A binder for this site on the DUF4258 domain-containing protein from Planctomycetia faced a mixed chemical problem. Hydrophobic side chains on strands and loops lay beside several acidic ones, so covering the nonpolar surface risked depriving nearby carboxylates of water. All structures and binding outcomes described here were predicted by computation, not measured.

Target sequence: MMPYFTFLWTPENEQHIAEHGITKEEFEEVVMNPGERATSRSTGLPAVFGETSTGKFIFCVYEPLDDLMVLPVTAYEVE

Starting minibinder, 68 residues: DLAGLSPDERAAFMRRAVRDLFQSLTRGRRPSAETQRYFRSSPENRALFRLVVRAAAGRLRQMARAAQ

A model of the two together, with the target as the first chain:
């Protein structure tokens, strides 16, 4: 079953992720349809890997606020 | 007090404050004094407060619909 999340986008996290070349839509797509779950070593936060419909393979880190609400933290393309 | 914090420490502090406020609002409890001070500390943080309140209100409506 695919998780359904709601995302708290702020000017700060939207800008931060955009500076890495990743859109809100790409981030949401991968978090909602993850290829593999992981943990960010730098923050200890949950993270996911996945491929976007735009052809990027990305790593997304988020702060869970409850079981369905997430605060996006960072993302970057993985090579 | 955020003076003297690195960018990473400031971001972590912001995340803790957002989490505390969101969970307080959705669980009917009071956020910590530290969280309250954070959200009053600048116009940017007061704007963030309003975003978190809106998100919490939306989440509460979602939970109410799921219970029907």
């Amino acid at each position: 079953m695919m998780p359904y999340f709601t995302f708290l986008w702020t000017p700060e996290n939207e800008q931060h992720i955009a500076e890495h070349g990743i859109t809100k839509e790409e981030f949401e797509e991968v978090v909602m349809n993850p290829g593999e779950r992981a943990t960010s070593r730098s923050t200890g936060l949950p993270a996911v890997f996945g491929e976007t419909s735009t052809g990027k393979f990305i790593f997304c880190v988020y702060e869970p606020l409850d079981d369905l609400m997430v605060l996006p933290v960072t993302a970057y393309e993985v090579e | 007090d955020l003076a003297g914090l690195s960018p990473d420490e400031r971001a972590a502090f912001m995340r803790r404050a957002v989490r505390d406020l969101f969970q307080s609002l959705t669980r009917g409890r009071r956020p910590s004094a530290e969280t309250q001070r954070y959200f009053r500390s600048s116009p940017e943080n007061r704007a963030l407060f309003r975003l978190v309140v809106r998100a919490a209100a939306g989440r509460l409506r979602q939970m109410a619909r799921a219970a029907q």

The starting binder met the target with two helices. On helix 1, R15 and R19 formed salt bridges with target E63, V18 and F22 covered a patch made of target L65, M69 and L71, and Q23 hydrogen-bonded to the backbone of target L65. On helix 3, L48 and L51 rested against target T10, A55 lay by target L8, and R59 paired with target D66 and D67.

Each mutant was built from the running best and compared with it. Below, residues belong to the binder unless assigned to the target.

## Mutant 1: M14R, F22Y

Both substitutions fell on helix 1, where M14 grazed target E12 and F22 lay against target L65, D66 and M69. The mutant outperformed the starting design in silico and became the running best.

Y22 kept the ring's contacts and added a hydrogen bond to target D66, while R14 settled against target E12 and L51 lost contact with target T10. Tyrosine plausibly suited this spot by covering nonpolar surface while donating to a carboxylate, although the two substitutions were not tested apart.

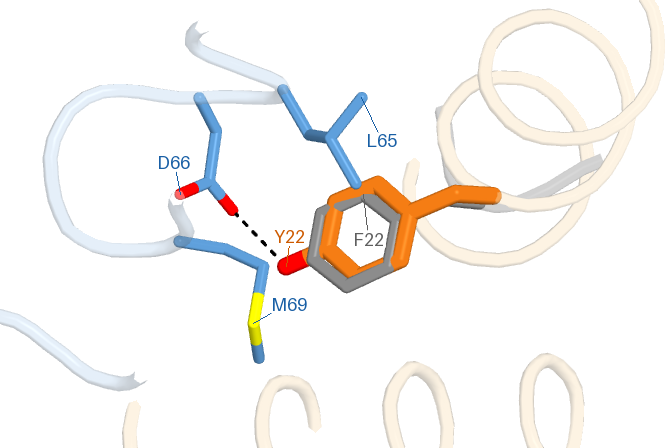
F22Y beside target L65, D66 and M69, with the old side chain gray, the new one orange and the target's residues blue. These views use one predicted model apiece and draw its polar contacts as dashes; the text follows the consensus of the predictions, so the two can differ.

## Mutant 2: R40M, V53A, A55K

On helix 3, A55 only brushed target L8 and M69. Neither V53 nor R40, on helix 2, made a lasting contact. The modelled interface improved, and all three substitutions were carried forward.

K55 lay along target L8 and M69 and hydrogen-bonded to the backbone of target F7, and V52 gained contact with target L8. Lysine's long hydrocarbon stem and terminal donor offered a likely explanation, though the other two changes may have contributed indirectly.

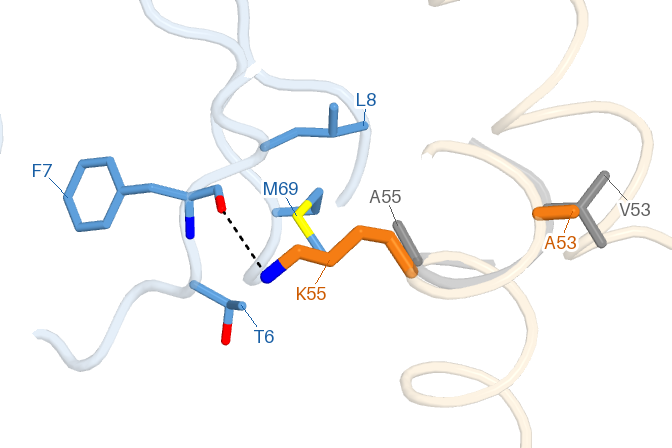
A55K and V53A, shown with target T6, F7, L8 and M69.

## Mutant 3: R14E, R29E, V52T

R14 had touched target E12, V52 had touched target L8, and the loop residue R29 had no regular partner. This mutant underperformed badly in silico and was discarded.

It could not be placed reliably on the target, so no new contacts could be read. Threonine may have put an unwelcome hydroxyl against a leucine, but that effect could not be separated from the two charge reversals.

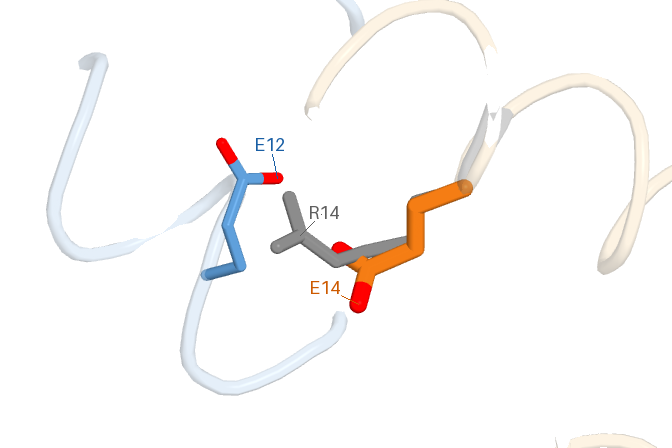
R14E near target E12, with the mutant laid onto the earlier design's pose.

## Mutant 4: Y22E, Q23R, R59M

All three original residues engaged one target loop: Y22 hydrogen-bonded to its D66, Q23 to its L65 backbone, and R59 formed salt bridges with its D66 and D67. The modelled interface deteriorated sharply, leaving mutant 2 as the running best.

No dependable complex emerged. Replacing a ring with a carboxylate near two aspartates, while removing their cationic partner, probably made a poor electrostatic match.

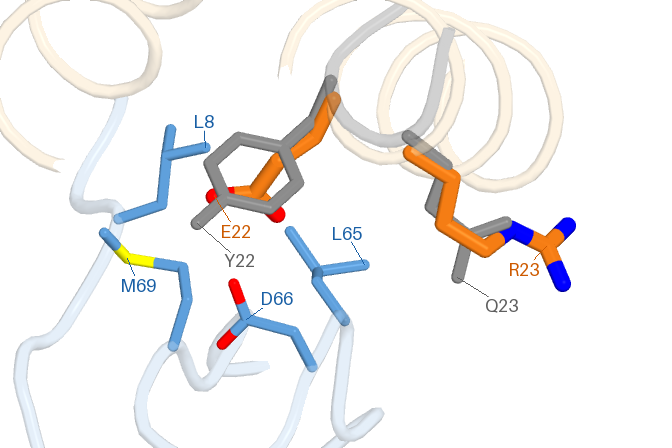
Y22E and Q23R overlaid on the earlier pose, with target L8, L65, D66 and M69.

## Mutant 5: R14M, A17S, Y22F, K55A

Three substitutions restored starting residues where R14 touched target E12, Y22 bonded to target D66 and K55 bonded to the target F7 backbone. A17 had no stable contact. The mutant underperformed in silico and was not kept.

Both hydrogen bonds disappeared, M14 and A55 made only glancing contacts, and V52 left target L8. This supported the value of the earlier gains as a group, without ranking them.

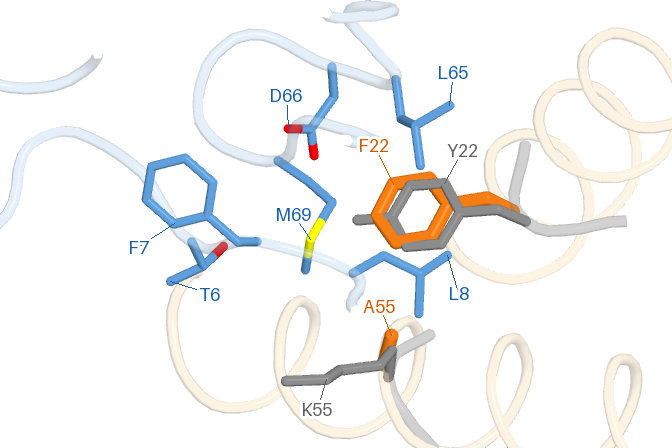
Y22F and K55A among target T6, F7, L8, L65, D66 and M69.

## Mutant 6: R14L, R19K, Q23Y, R59L

In the running best, R14 met target E12, R19 paired with target E63, Q23 bonded to the target L65 backbone, and R59 bridged target D66 and D67. A large deterioration of the modelled interface followed, and the substitutions were dropped.

L14, K19 and Y23 preserved their predecessors' interactions. L59 lay against target L68 and M69 but could form neither salt bridge. R27 picked up target D66, while R15 lost target L45 and K55 lost target M69. The missing charge at position 59 seemed the likeliest cause, though it was not isolated.

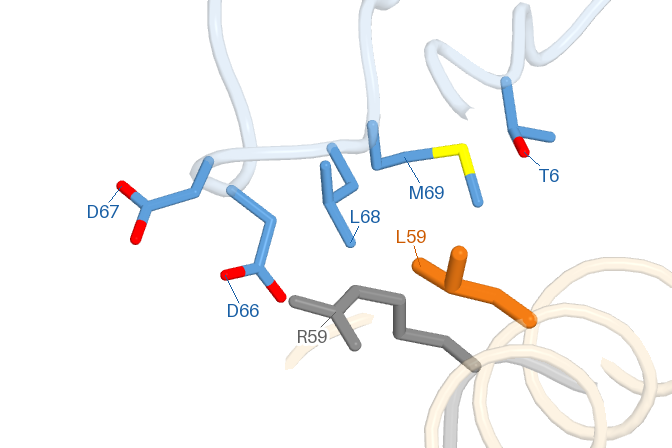
R59L with target T6, D66, D67, L68 and M69.

## Mutant 7: R15F, R27M, L51A

In this comparison, R15 started against target L45 and paired with target E63, R27 skimmed target L65, and L51 touched target L8 and T10. The mutant underperformed by a wide margin in silico, so the running best stood.

Its position on the target was uncertain. Phenylalanine could not replace a salt bridge and alanine offered less nonpolar surface than leucine, so either loss could have mattered.

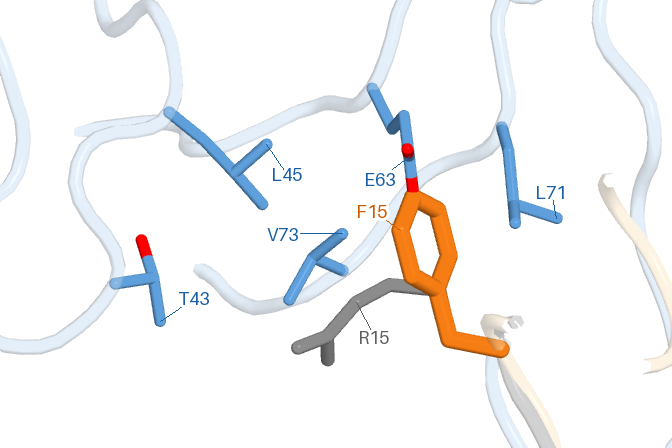
R15F superimposed on the earlier pose, with target T43, L45, E63, L71 and V73.

## Mutant 8: Q23Y, K55R, R59S

Q23 and K55 had bonded to the target backbone at L65 and F7, respectively, and R59 had paired with target D66 and D67. The modelled interface deteriorated severely, and nothing was retained.

No trustworthy arrangement was found. Serine, short and neutral, was unlikely to serve both aspartates, and arginine's broad tip may have fitted poorly where lysine had reached the backbone.

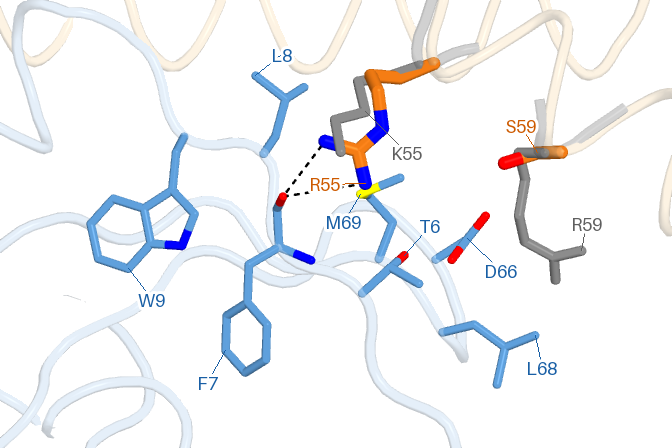
K55R and R59S with target T6, F7, L8, W9, D66, L68 and M69.

## Mutant 9: Y22A, K55R

Y22 and K55 both touched target M69, and each supplied a hydrogen bond, to target D66 and F7 respectively. In silico, the pair of substitutions greatly underperformed the running best and was set aside.

The binding geometry was unresolved. Removing the ring presumably uncovered target L65 and M69, although K55R may have shared responsibility.

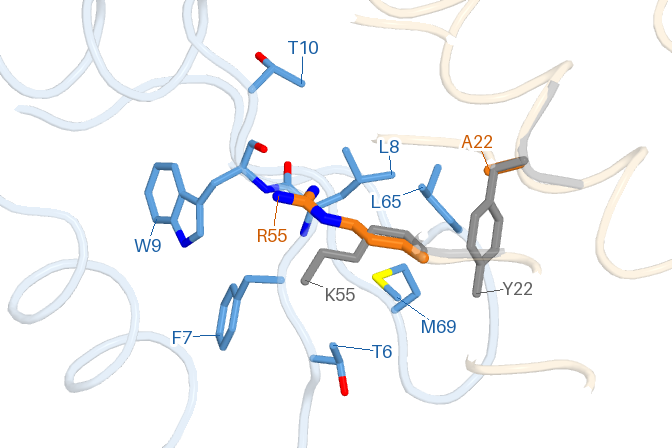
Y22A and K55R laid onto the earlier pose, near target residues including F7, L8, L65 and M69.

## Mutant 10: Y22H, V52L, R59A

Y22 and R59 converged on target D66, while V52 rested on target L8. Here the modelled interface deteriorated steeply, and mutant 2 remained the running best.

Without a reliable complex, the cause could only be inferred. Alanine could form no salt bridges, histidine offered a smaller, more polar ring, and leucine may have crowded the space that valine had filled.

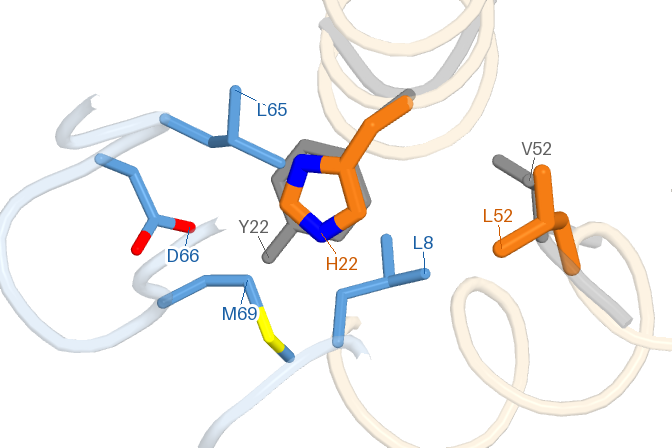
Y22H and V52L overlaid on the earlier pose, with target L8, L65, D66 and M69.

## Mutant 11: R14K, V18E, K55R

R14 had contacted target E12, V18 had covered target L71, and K55 had reached target F7, L8 and M69. The mutant underperformed heavily in silico and was abandoned.

It adopted no convincing orientation. Two substitutions conserved charge, but V18E put a carboxylate at a hydrophobic contact, where shedding water would probably be costly.

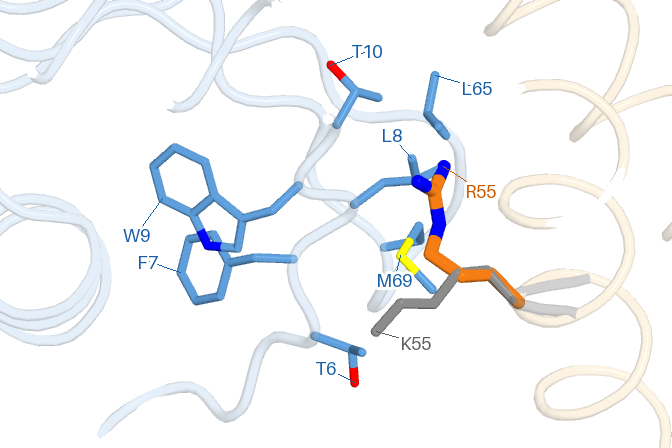
K55R superimposed on the earlier pose, near target residues including F7, L8 and M69.

## Mutant 12: R14K, Y22M

R14 lay against target E12, and Y22 spanned target L65, D66 and M69. With these replaced, the modelled interface deteriorated greatly, and the running best was unchanged.

No contacts could be assigned with confidence. Methionine was hydrophobic but lacked tyrosine's flat ring and hydroxyl, a plausible handicap, though an effect of R14K was not excluded.

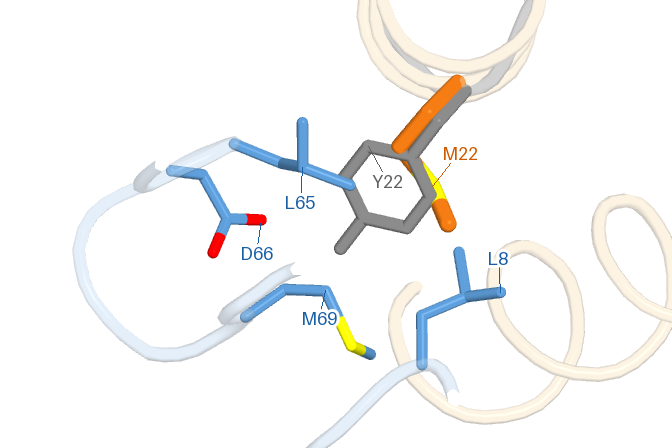
Y22M laid onto the earlier pose, with target L8, L65, D66 and M69.

## Mutant 13: R30P, A33P

Prolines replaced R30 in a loop and A33 in helix 2, neither of which consistently touched the target. The mutant performed about as well as the running best in silico and was not adopted.

The prolines also stayed clear of the target. Proline often disrupts helices, but it was probably tolerated here because the sites lay in a loop and near the start of a helix.

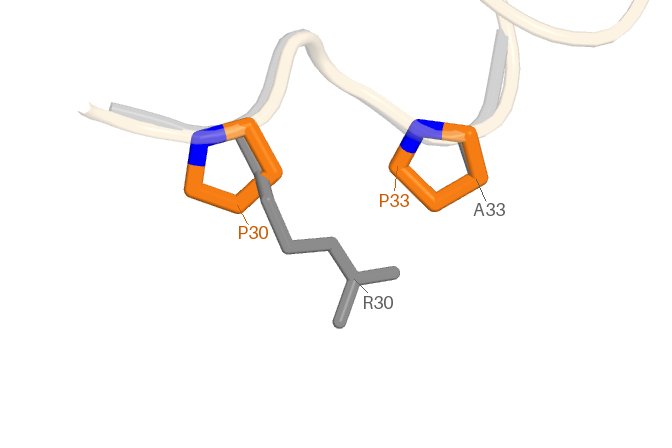
R30P and A33P, with no target residue close enough to be drawn.

## Mutant 14: R14E, A17N, S24A, A33P

Of these four residues, only R14 had a regular partner, target E12. A17 and S24 sat on helix 1, and A33 on helix 2. The combination outperformed mutant 2 in silico and became the running best.

V18 gained contact with target L8, R15 lost target L45, and E14 sat close to the like charge of target E12. These contacts did not readily explain the gain. A small shift of helix 1 was possible, but no single substitution could be credited.

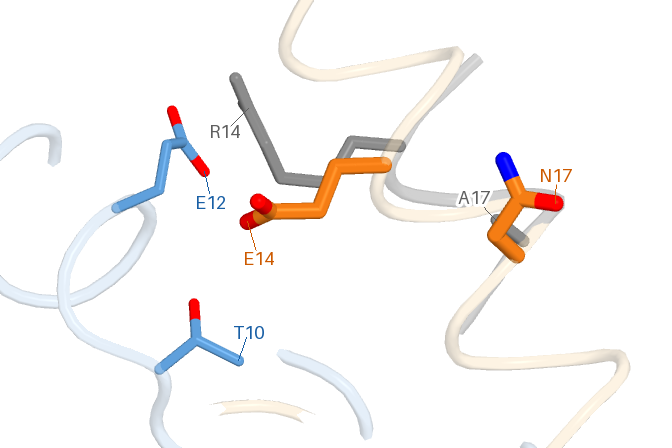
R14E and A17N with target T10 and E12.

## Mutant 15: A11K, V18L, R59N

In the new running best, A11 on helix 1 touched target E12, V18 met target L8 and L71, and R59 still paired with target D66 and D67. The modelled interface deteriorated drastically, and the mutant was discarded.

Its placement was unreliable. Larger residues at positions 11 and 18 may have pushed helix 1 away, and neutral asparagine could not reproduce arginine's salt bridges.

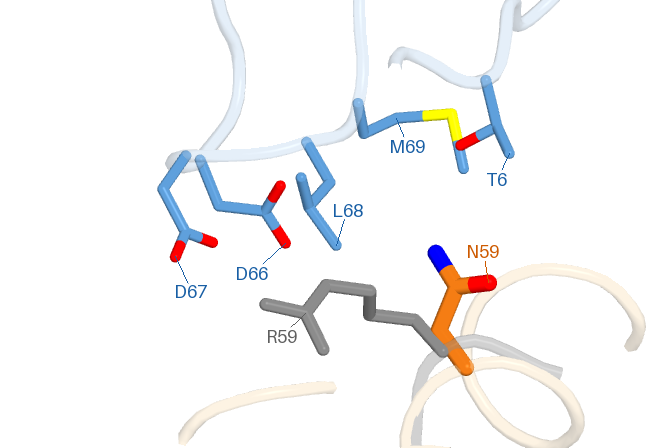
R59N overlaid on the earlier pose, with target T6, D66, D67, L68 and M69.

## Mutant 16: A11V, E14L, Y22F

A11 and E14 both lay by target E12, and Y22 hydrogen-bonded to target D66. This set underperformed severely in silico, leaving mutant 14 in place.

No well-defined complex was obtained. Losing the hydroxyl probably contributed, but earlier designs with F22 had held a defined position, so the changes beside target E12 may also have mattered.

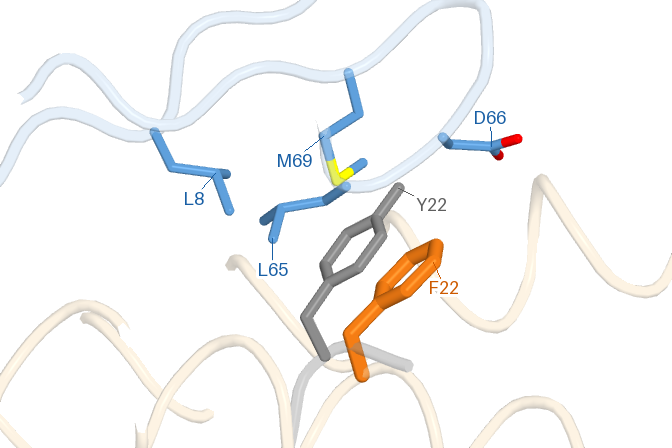
Y22F with target L8, L65, D66 and M69.

## Mutant 17: R19A, Y22N, V52Y, R59N

R19 had paired with target E63, Y22 and R59 had engaged the loop around target D66, and V52 had touched target L8. The modelled interface deteriorated substantially, and none of the substitutions was kept.

The mutant could not be positioned with any certainty. Removing two cationic partners and a ring while enlarging position 52 offered several possible causes, which could not be told apart.

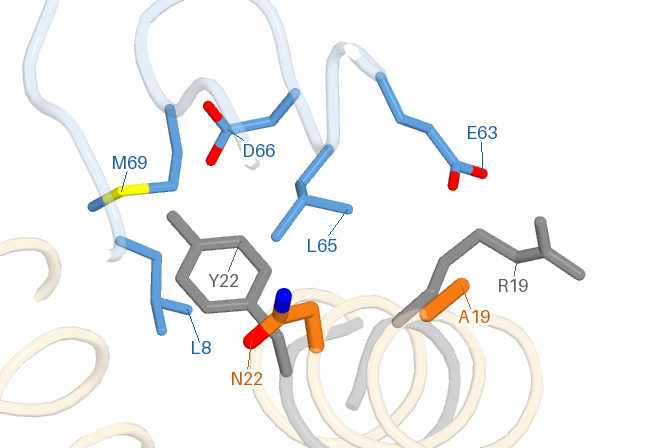
Y22N and R19A laid onto the earlier pose, with target L8, E63, L65, D66 and M69.

## The final design

Mutant 14 was the best overall and far outperformed the starting design in silico, with a confidently predicted interface. It carried M14E, A17N, F22Y, S24A, A33P, R40M, V53A and A55K.

Final sequence: DLAGLSPDERAAFERRNVRDLYQALTRGRRPSPETQRYFMSSPENRALFRLVARKAAGRLRQMARAAQ

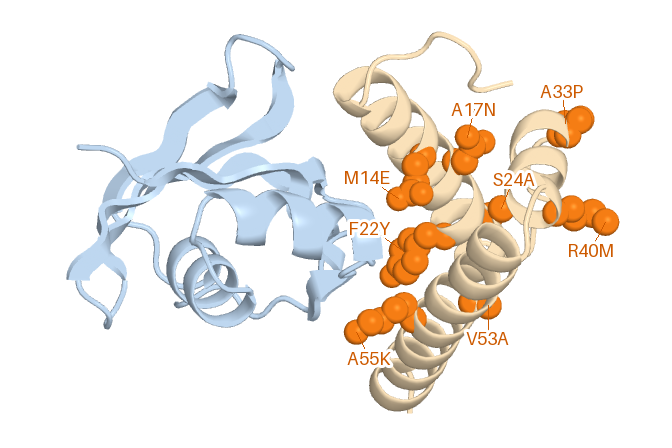
The whole final complex, with the target pale blue, the binder pale orange and the side chains that differ from the start as orange spheres.

The predictions favored two helices that covered the target's hydrophobic residues while offering donors and positive charges to its acids and backbone. On helix 1, that meant tyrosine at position 22 for target L65, D66 and M69, a cation at 19 for target E63, and a donor at 23 for the target L65 backbone. R15 lay over target L71 and V73. On helix 3, they favored lysine at 55, reaching across target L8 and M69 to the F7 backbone, and arginine at 59 for target D66 and D67. Compact valines at 18 and 52, with leucines at 48 and 51, covered target L8, T10 and L71.

Every mutant that replaced Y22, K55 or R59 underperformed in silico, even with the conservative K55R, as did those with polar or larger residues at 18 or 52, or more bulk at 11. Because substitutions always came in groups, these were patterns and not isolated effects. Position 14 showed no consistent charge preference, and positions 30 and 33 tolerated proline. The predictions therefore favored varying such peripheral sites while avoiding any loss of the central ring, the compact hydrophobic contacts or the cations facing the target's E63, D66 and D67.